Side-chain preferences of an antibody interface with the phosphatase YidA

A valine near the start of a helix is the most distinctive residue of this site on the gammaproteobacterial phosphatase YidA, a hydrophobic point beside a loop rich in acids. The binder is an antibody Fv. All structures and binding effects described here are computed predictions, and none has been measured.

The target sequence is: MAIKLIAIDMDGTLLNPQHEITPAVKSALDRARQQGVSIVLTTGRPFVGIQRYLMELDMQTPGQYAISNNGALVHQAEDGECVAESDADL

The starting design is: VH: DVQLKQSGPGLVQPSQSLSITCTVSGFSLTSDNVHWVRQSPGKGLEWLGVIFGSGRTRYNAAFISRLTISKDNSKSQVFFKMNSLQANDTGIYYCGRDDGRTGIDYWGQGTSVTVSS VL: DIQMTQTTSSLSASLGDRVTISCRASQDYDLVINWYQQKPDGTVKLLIYYASKLYSGVPSRFSGSGSGTDYSLTISNLEQEDIATYFCQQFNPLGSTFGGGTKLEIK

Co-folded model of the target and the binder:
């Protein structure tokens, strides 16, 4: 049994310097998702700063998640609902 | 052919409820989202809320206490209910389809609502 | 909340003109910025999505540009049917916002 998850940092990995997802990156992620790999975007931005890229990747659907605010918040990708919160800076 | 057709009363008395039904065709309410937007003389276009394919809802914070959006997937109908209407709620109310890829790409014809003073 | 500002509320131009309508976002988050046309009869159509992508079936004389906080809609070779009010939108499920609109009239 192999359930795989990849967390991808937006500004350091997903996006090029022009803040774009290249066709090559999108194709690689689509292939991974077709093979059953779960993709989770992570960023220092608030959720509104992830929205565009979730839409471009066709990830604004049930059962998808995104991590915002440097790991502090976990969101449902469909509607941005916060489903987990961290107090790690205690 | 994607279509959204709106029904509902045009004249509402103060403190009463507004109900609008948006009947859709050409897409599935289980996959696509439906937004509600109003246009008032003083405020232009104002987003009110959305119901997602999953049935989850999000509301504009200014309306959350008096707005309920629901749907019946088998009837292809989305229901908009807003309570406690006041004169400044007068405007045109739209429903619109969002497939998660662009924006609100198909709009209903609008429902003109007048709240008598 | 992200505010969308269209400082020009109305604009007059002649047939055949090139017209540019501006919109500014209060924050720079690589927003989903869309443009809509509302005809005088109340009909609303999506013209541009993701700031610059032309929606299917929209005439090629419409174009969008911009990034960061500054965005614009351009209409080249203005036609009579382009009499409308144009709205920009920041699209997001946590709270979409529209600009105040720019009404375009033909001289």
């Amino acid at each position: 049994m192999a359930i795989k998850l990849i967390a991808i940092d937006m500004d350091g990995t997903l996006l090029n310097p022009q803040h774009e997802i290249t066709p090559a990156v999108k194709s690689a992620l689509d292939r991974a998702r077709q093979q059953g790999v779960s993709i989770v975007l992570t960023t220092g931005r608030p959720f509104v700063g992830i929205q565009r890229y979730l839409m471009e990747l066709d990830m604004q659907t049930p059962g998808q998640y995104a991590i915002s605010n440097n790991g502090a918040l976990v969101h449902q990708a469909e509607d941005g609902e916060c489903v987990a919160e961290s107090d790690a800076d205690l | 052919d994607v279509q959204l057709k709106q029904s509902g009363p045009g004249l509402v008395q103060p403190s009463q409820s507004l109900s609008i039904t948006c009947t859709v065709s050409g897409f599935s309410l289980t996959s696509d989202n439906v937004h509600w937007v109003r246009q008032s003389p003083g405020k232009g276009l104002e987003w009110l809320g959305v119901i997602f394919g999953s049935g989850r809802t999000r509301y504009n914070a200014a309306f959350i206490s008096r707005l309920t959006i629901s749907k019946d997937n088998s009837k292809s109908q989305v229901f908009f209910k807003m309570n406690s209407l006041q004169a400044n709620d007068t405007g045109i109310y739209y429903c619109g389809r969002d497939d998660g890829r662009t924006g609100i790409d198909y709009w209903g014809q609008g429902t003109s609502v007048t709240v008598s003073s | 909340d992200i505010q969308m500002t269209q400082t020009t509320s109305s604009l007059s131009a002649s047939l055949g003109d090139r017209v540019t309508i501006s919109c500014r976002a209060s924050q720079d988050y690589d927003l989903v910025i869309n443009w809509y046309q509302q005809k005088p009869d109340g009909t609303v159509k999506l013209l541009i999505y993701y700031a610059s992508k032309l929606y299917s079936g929209v005439p090629s004389r419409f174009s969008g540009s911009g990034s960061g906080t500054d965005y614009s809609l351009t209409i080249s070779n203005l036609e009579q049917e382009d009499i409308a009010t144009y709205f920009c939108q920041q699209f997001n499920p946590l709270g979409s916002t529209f600009g105040g609109g720019t009404k375009l009239e033909i001289k």

Numbering is sequential along each chain. H: and L: mark the antibody's heavy and light chains, and residues without a prefix belong to the target. Initially the light chain covers the helical face from F47 to E56, including that valine, V48, while CDR-H2 meets the acidic loop from E78 to E81. Each variant is compared with the parent, the best design so far.

The first variant combines H:F52→W and L:V32→I. In the parent, H:F52 lies against E78 and D79, and L:V32 against Q51, R52 and M55. The change is predicted to hurt binding. Both larger residues keep their partners, and H:W52 adds a hydrogen bond to the E78 backbone, but the H:R101 salt bridge with D58 and the L:Y50 contact with E56 disappear. The added bulk may shift the antibody slightly.

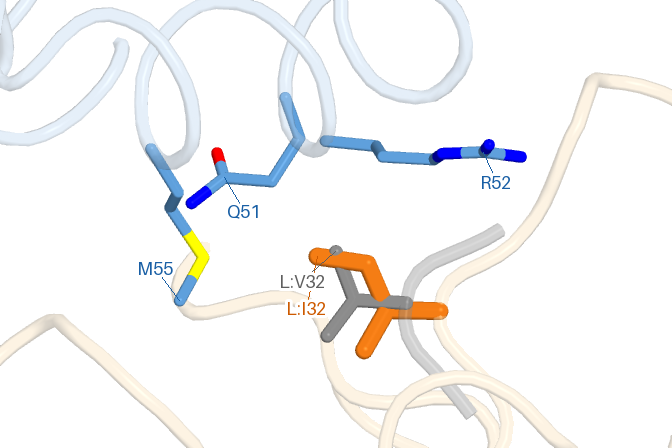
The L:V32→I swap beside Q51, R52 and M55, with the old side chain gray, the new one orange and target residues blue. In every panel, a dashed line is a polar contact in that particular model; only those that persist from model to model count as bonds in the text.

H:G53→P and H:R56→I both alter CDR-H2. The glycine grazes E78, while the arginine hydrogen-bonds to Q76 and pairs with D79. The takeaway is that predicted binding deteriorates. H:P53 remains peripheral, and H:I56 offers D79 only nonpolar contact. Losing a charge partner for the acidic loop is a plausible cost, although proline may also strain the backbone.

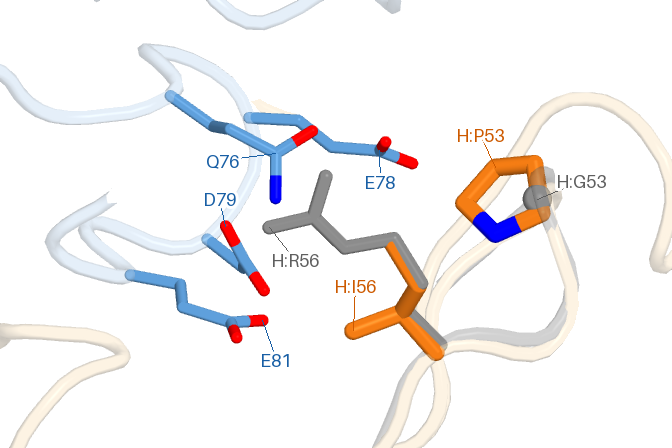
H:R56→I and H:G53→P near Q76, E78, D79 and E81.

H:G100→R replaces a CDR-H3 glycine that only brushes M55 and Q60, and L:N92→Y replaces a CDR-L3 asparagine touching V48. In this mutant, predicted target binding is enhanced, and it becomes the parent. H:R100 forms a salt bridge with D58, and L:Y92 spreads across F47, V48 and Q51, while L:V32 and L:P93 give up some contacts. Charge pairing and broader hydrophobic cover could both contribute.

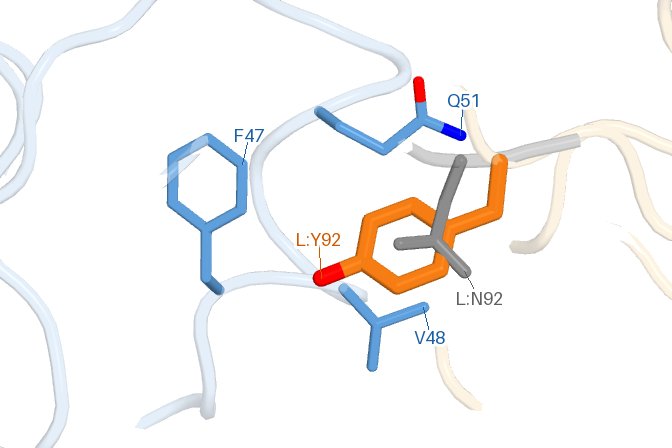
L:N92→Y against F47, V48 and Q51.

L:Y29→R removes a ring resting on P46 and V48, and L:P93→R replaces a proline now at the margin of Q51 and Q60. The change is expected to hurt binding. L:R93 hydrogen-bonds to Q60 and, through its backbone, to Q51. However, L:R29 reaches only V48, and neighboring L:D30 loses its packing against H19 and Y53. Disruption around CDR-L1 may outweigh the new bonds.

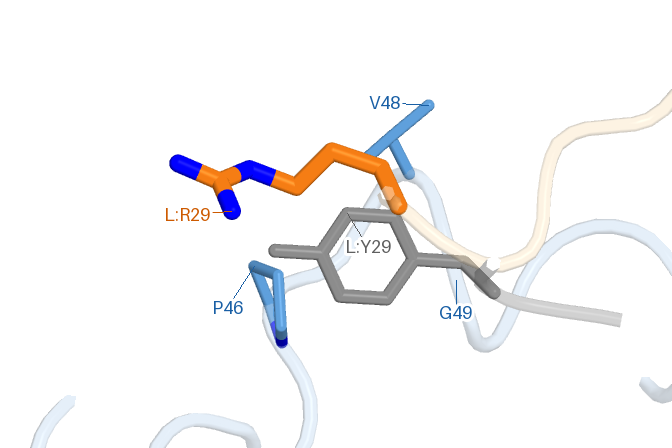
L:Y29→R near P46, V48 and G49.

H:R101→L and L:P93→D alter two residues with only glancing contacts, the former now with M55 and D58, the latter with Q51 and Q60. Here predicted binding deteriorates sharply. No reliable pose emerges, so contacts cannot explain the result. One possibility is that removing a positive charge and adding a negative one is unfavorable near so many target acids.

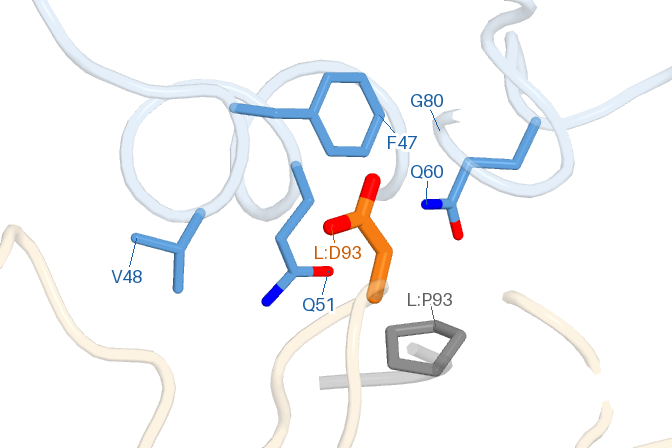
L:P93→D, laid onto the parent's pose, near F47, V48, Q51, Q60 and G80.

H:R100→W replaces the partner of D58, while L:Y92→N withdraws the ring from F47, V48 and Q51. The mutant's predicted binding is greatly diminished. The tryptophan settles against Q60 and E78 without a salt bridge, and the asparagine touches only V48. Both features gained by the parent are gone, and their separate worth remains unresolved.

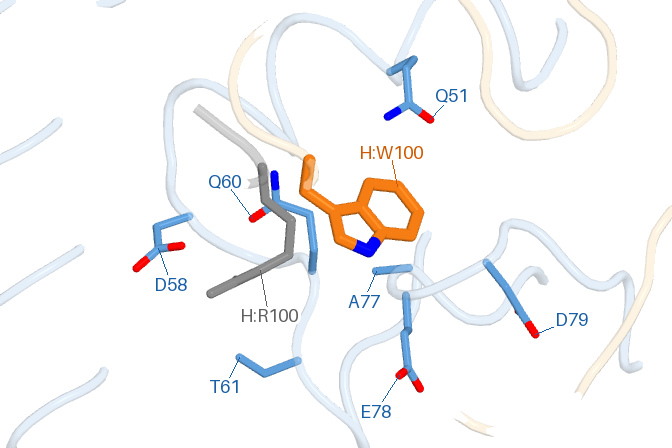
H:R100→W among Q51, D58, Q60, T61 and E78.

L:Y29→N and L:Y92→H exchange the two tyrosines flanking V48, which also touch P46 and the F47/Q51 pair, respectively. The change is predicted to hurt binding. L:N29 scarcely reaches V48, and L:H92 keeps F47 and V48 but loses Q51. Smaller, more polar residues probably cover this hydrophobic patch less well, and a new salt bridge from H:R56 to E78 does not compensate.

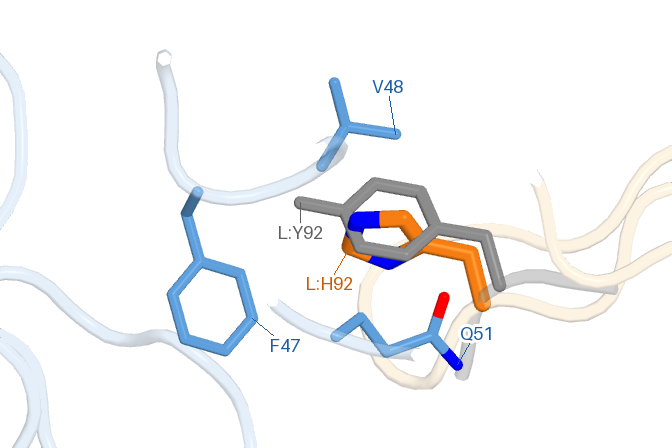
L:Y92→H beside F47, V48 and Q51.

H:R56→Y replaces an arginine now paired with D79 and E81, and L:Y29→L replaces the ring on P46 and V48. The takeaway is a large deterioration in predicted binding. The complex cannot be modelled with confidence, leaving the cause uncertain. The result is consistent with earlier variants that removed either residue, though each of those also carried a second swap.

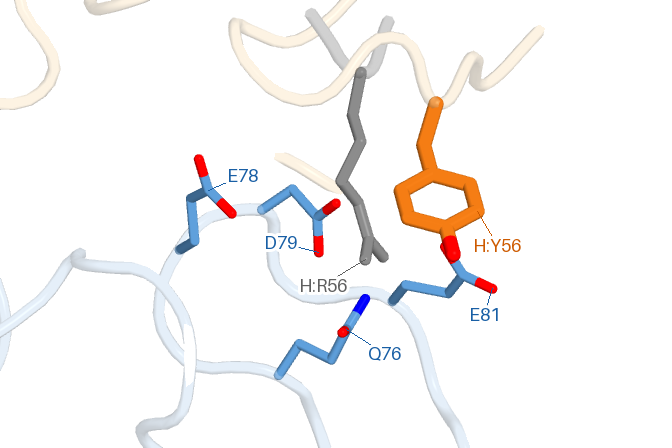
H:R56→Y near Q76, E78, D79 and E81.

H:R101→K and L:P93→V revisit the residues lying loosely by M55 and D58 and by Q51 and Q60. This mutant shows enhanced predicted binding and becomes the parent. H:K101 stays positive and hardly meets M55, whereas L:V93 contacts Q51 and D79 and hydrogen-bonds to Q51 through its backbone; L:Y92 loses its Q51 contact. Replacing proline frees a backbone NH, which may help. Arginine made such a bond too, so the bond alone does not guarantee a gain.

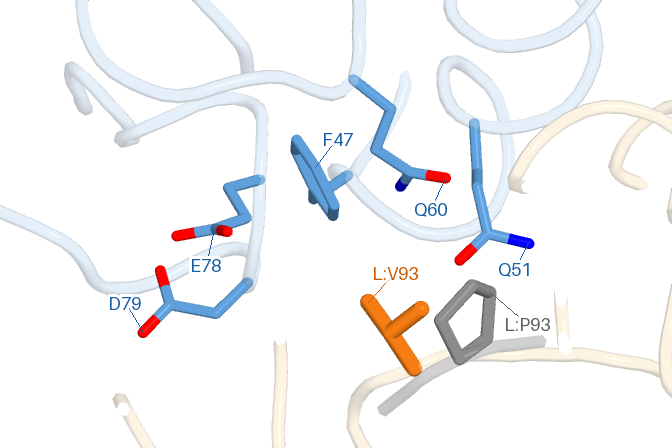
L:P93→V among F47, Q51, Q60, E78 and D79.

H:G103→L and L:L31→I affect residues that merely skim M55 and V48, respectively. The change is expected to hurt binding. Neither new side chain holds a steady target contact, and L:F91 moves from M55 to Q51. The contacts explain little, and an effect on loop shape is possible.

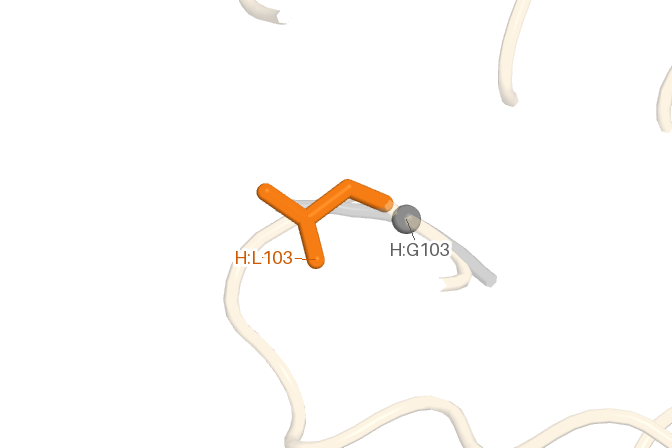
H:G103→L, with the parent laid onto the new pose and no target residue close enough to draw.

H:F52→W returns at the position touching E78 and D79, now with L:Y92→V at the one covering F47 and V48. Here predicted binding deteriorates. The tryptophan again bonds to the E78 backbone, and the valine touches F47, V48 and Q51, but H:R58 loses contact with D79 and E81. Both variants containing H:W52 lose contacts elsewhere, suggesting that the larger ring is awkward here, although valine may also cover less surface than tyrosine.

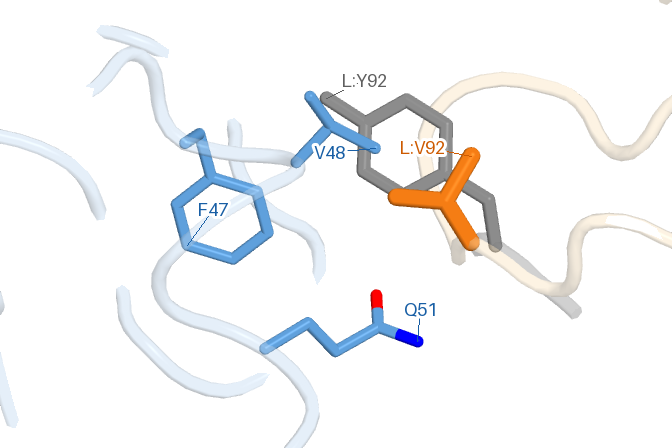
L:Y92→V against F47, V48 and Q51.

H:R100→M removes the arginine that pairs with D58 and now leans on T61, while L:Y50→D removes a CDR-L2 ring lying on M55 and E56. The mutant's predicted binding is diminished. Methionine only grazes M55 and Q60, and the aspartate leaves the ring's partners to pair with R52. That new salt bridge apparently cannot replace the D58 pairing and aromatic packing together.

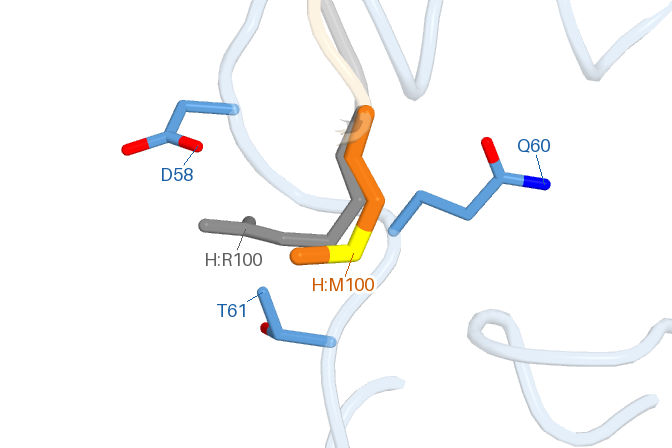
H:R100→M near D58, Q60 and T61.

H:I104→M alters a residue with no steady target contact, and L:L94→R one that rests on G80. The change is predicted to help binding, and both swaps pass into the parent. H:M104 still makes no lasting contact. L:R94 lies along D79 and G80, hydrogen-bonds to both backbones and forms a salt bridge with E81, which H:R56 relinquishes. Arginine's fit to this acidic turn is the likelier explanation, though an indirect effect of methionine cannot be excluded.

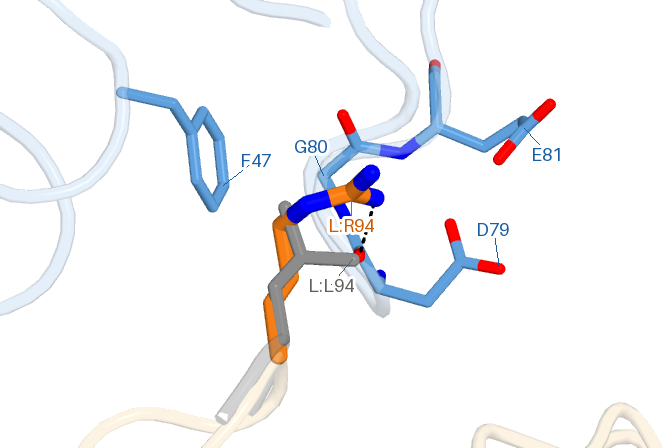
L:L94→R beside F47, D79, G80 and E81.

H:R100→W again replaces the arginine at D58 and T61, this time with L:V32→D at a position touching R52. The takeaway is that predicted binding deteriorates severely. Tryptophan again moves against Q60 and E78, and H:F52 and H:S54 lose their hold on E78. L:D32 barely reaches the helix and forms no salt bridge with R52. The indole may both forfeit D58 and crowd CDR-H2 away from E78, with the unpaired aspartate possibly adding to the cost.

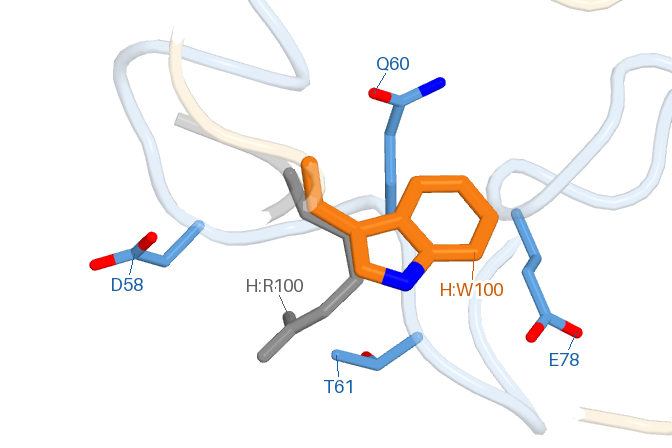
H:R100→W near D58, Q60, T61 and E78.

L:V93→P and L:R94→L restore two starting residues, replacing the valine at Q51 and D79 and the arginine along D79 to E81. In this mutant, predicted binding is diminished. Proline still touches Q51, and leucine contacts F47, D79 and G80, but the hydrogen bonds and salt bridge from these positions vanish, as does the L:F91 backbone bond to Q51. Since H:K101 and H:M104 remain, this supports a contribution from the CDR-L3 pair itself.

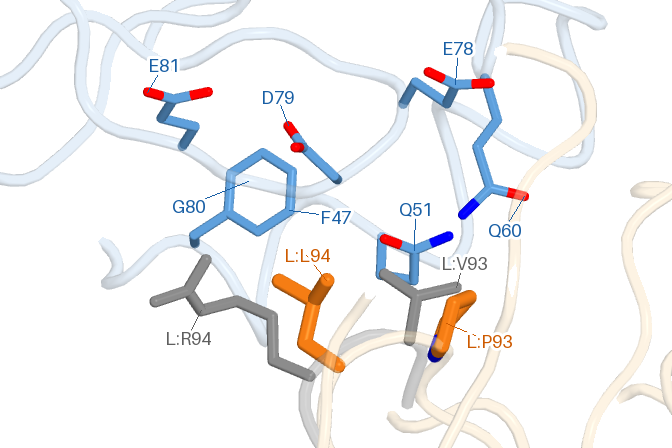
L:R94→L and L:V93→P near F47, Q51, D79, G80 and E81.

H:R58→L removes salt bridges with D79 and E81, and L:Y50→F removes the hydroxyl from the ring on M55 and E56. The change is predicted to be roughly neutral for binding, and the parent is retained. Leucine hardly touches D79, while phenylalanine keeps both partners and adds R52. H:R58 may be dispensable with H:R56 and L:R94 serving the same loop, or the two swaps may offset each other.

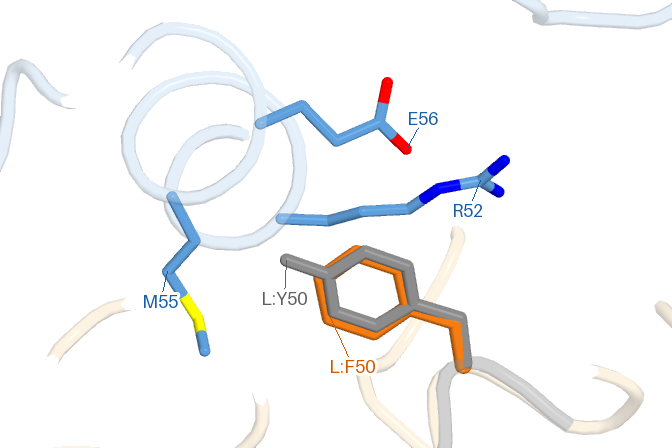
L:Y50→F against R52, M55 and E56.

The best design overall therefore carries H:G100→R, H:R101→K, H:I104→M, L:N92→Y, L:P93→V and L:L94→R. Its interface is modelled with confidence, and its predicted binding is far better than that of the starting design.

Its sequence is: VH: DVQLKQSGPGLVQPSQSLSITCTVSGFSLTSDNVHWVRQSPGKGLEWLGVIFGSGRTRYNAAFISRLTISKDNSKSQVFFKMNSLQANDTGIYYCGRDDRKTGMDYWGQGTSVTVSS VL: DIQMTQTTSSLSASLGDRVTISCRASQDYDLVINWYQQKPDGTVKLLIYYASKLYSGVPSRFSGSGSGTDYSLTISNLEQEDIATYFCQQFYVRGSTFGGGTKLEIK

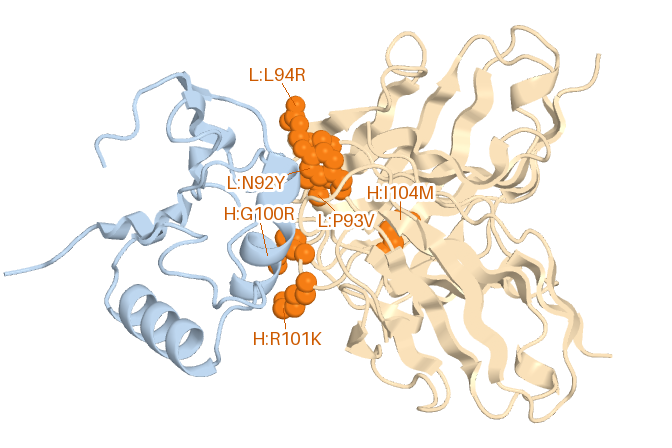
The whole final complex, with the target pale blue, the binder pale orange and side chains that differ from the start shown as orange spheres.

Because the swaps come in pairs, the preferences of single positions remain inferences. On the hydrophobic patch of P46, F47 and V48, the predictions favor tyrosines at L:29 and L:92. Along the helix, they favor compact valines at L:32 and L:93, backbone hydrogen bonds to Q51, and an aromatic ring at L:50 over M55 and E56. The target's acids appear best met by arginine, with H:100 at D58, H:56 at D79 and L:94 along D79 to E81, while H:R58 seems less necessary. L:D30 at H19, R45 and Y53, and H:S54 at E78, also carry the modelled interface but are never varied. The predictions disfavor tryptophan at H:52 or H:100, a larger residue in place of H:G103, new aspartates at L:32, L:50 or L:93, and the loss of either tyrosine around V48.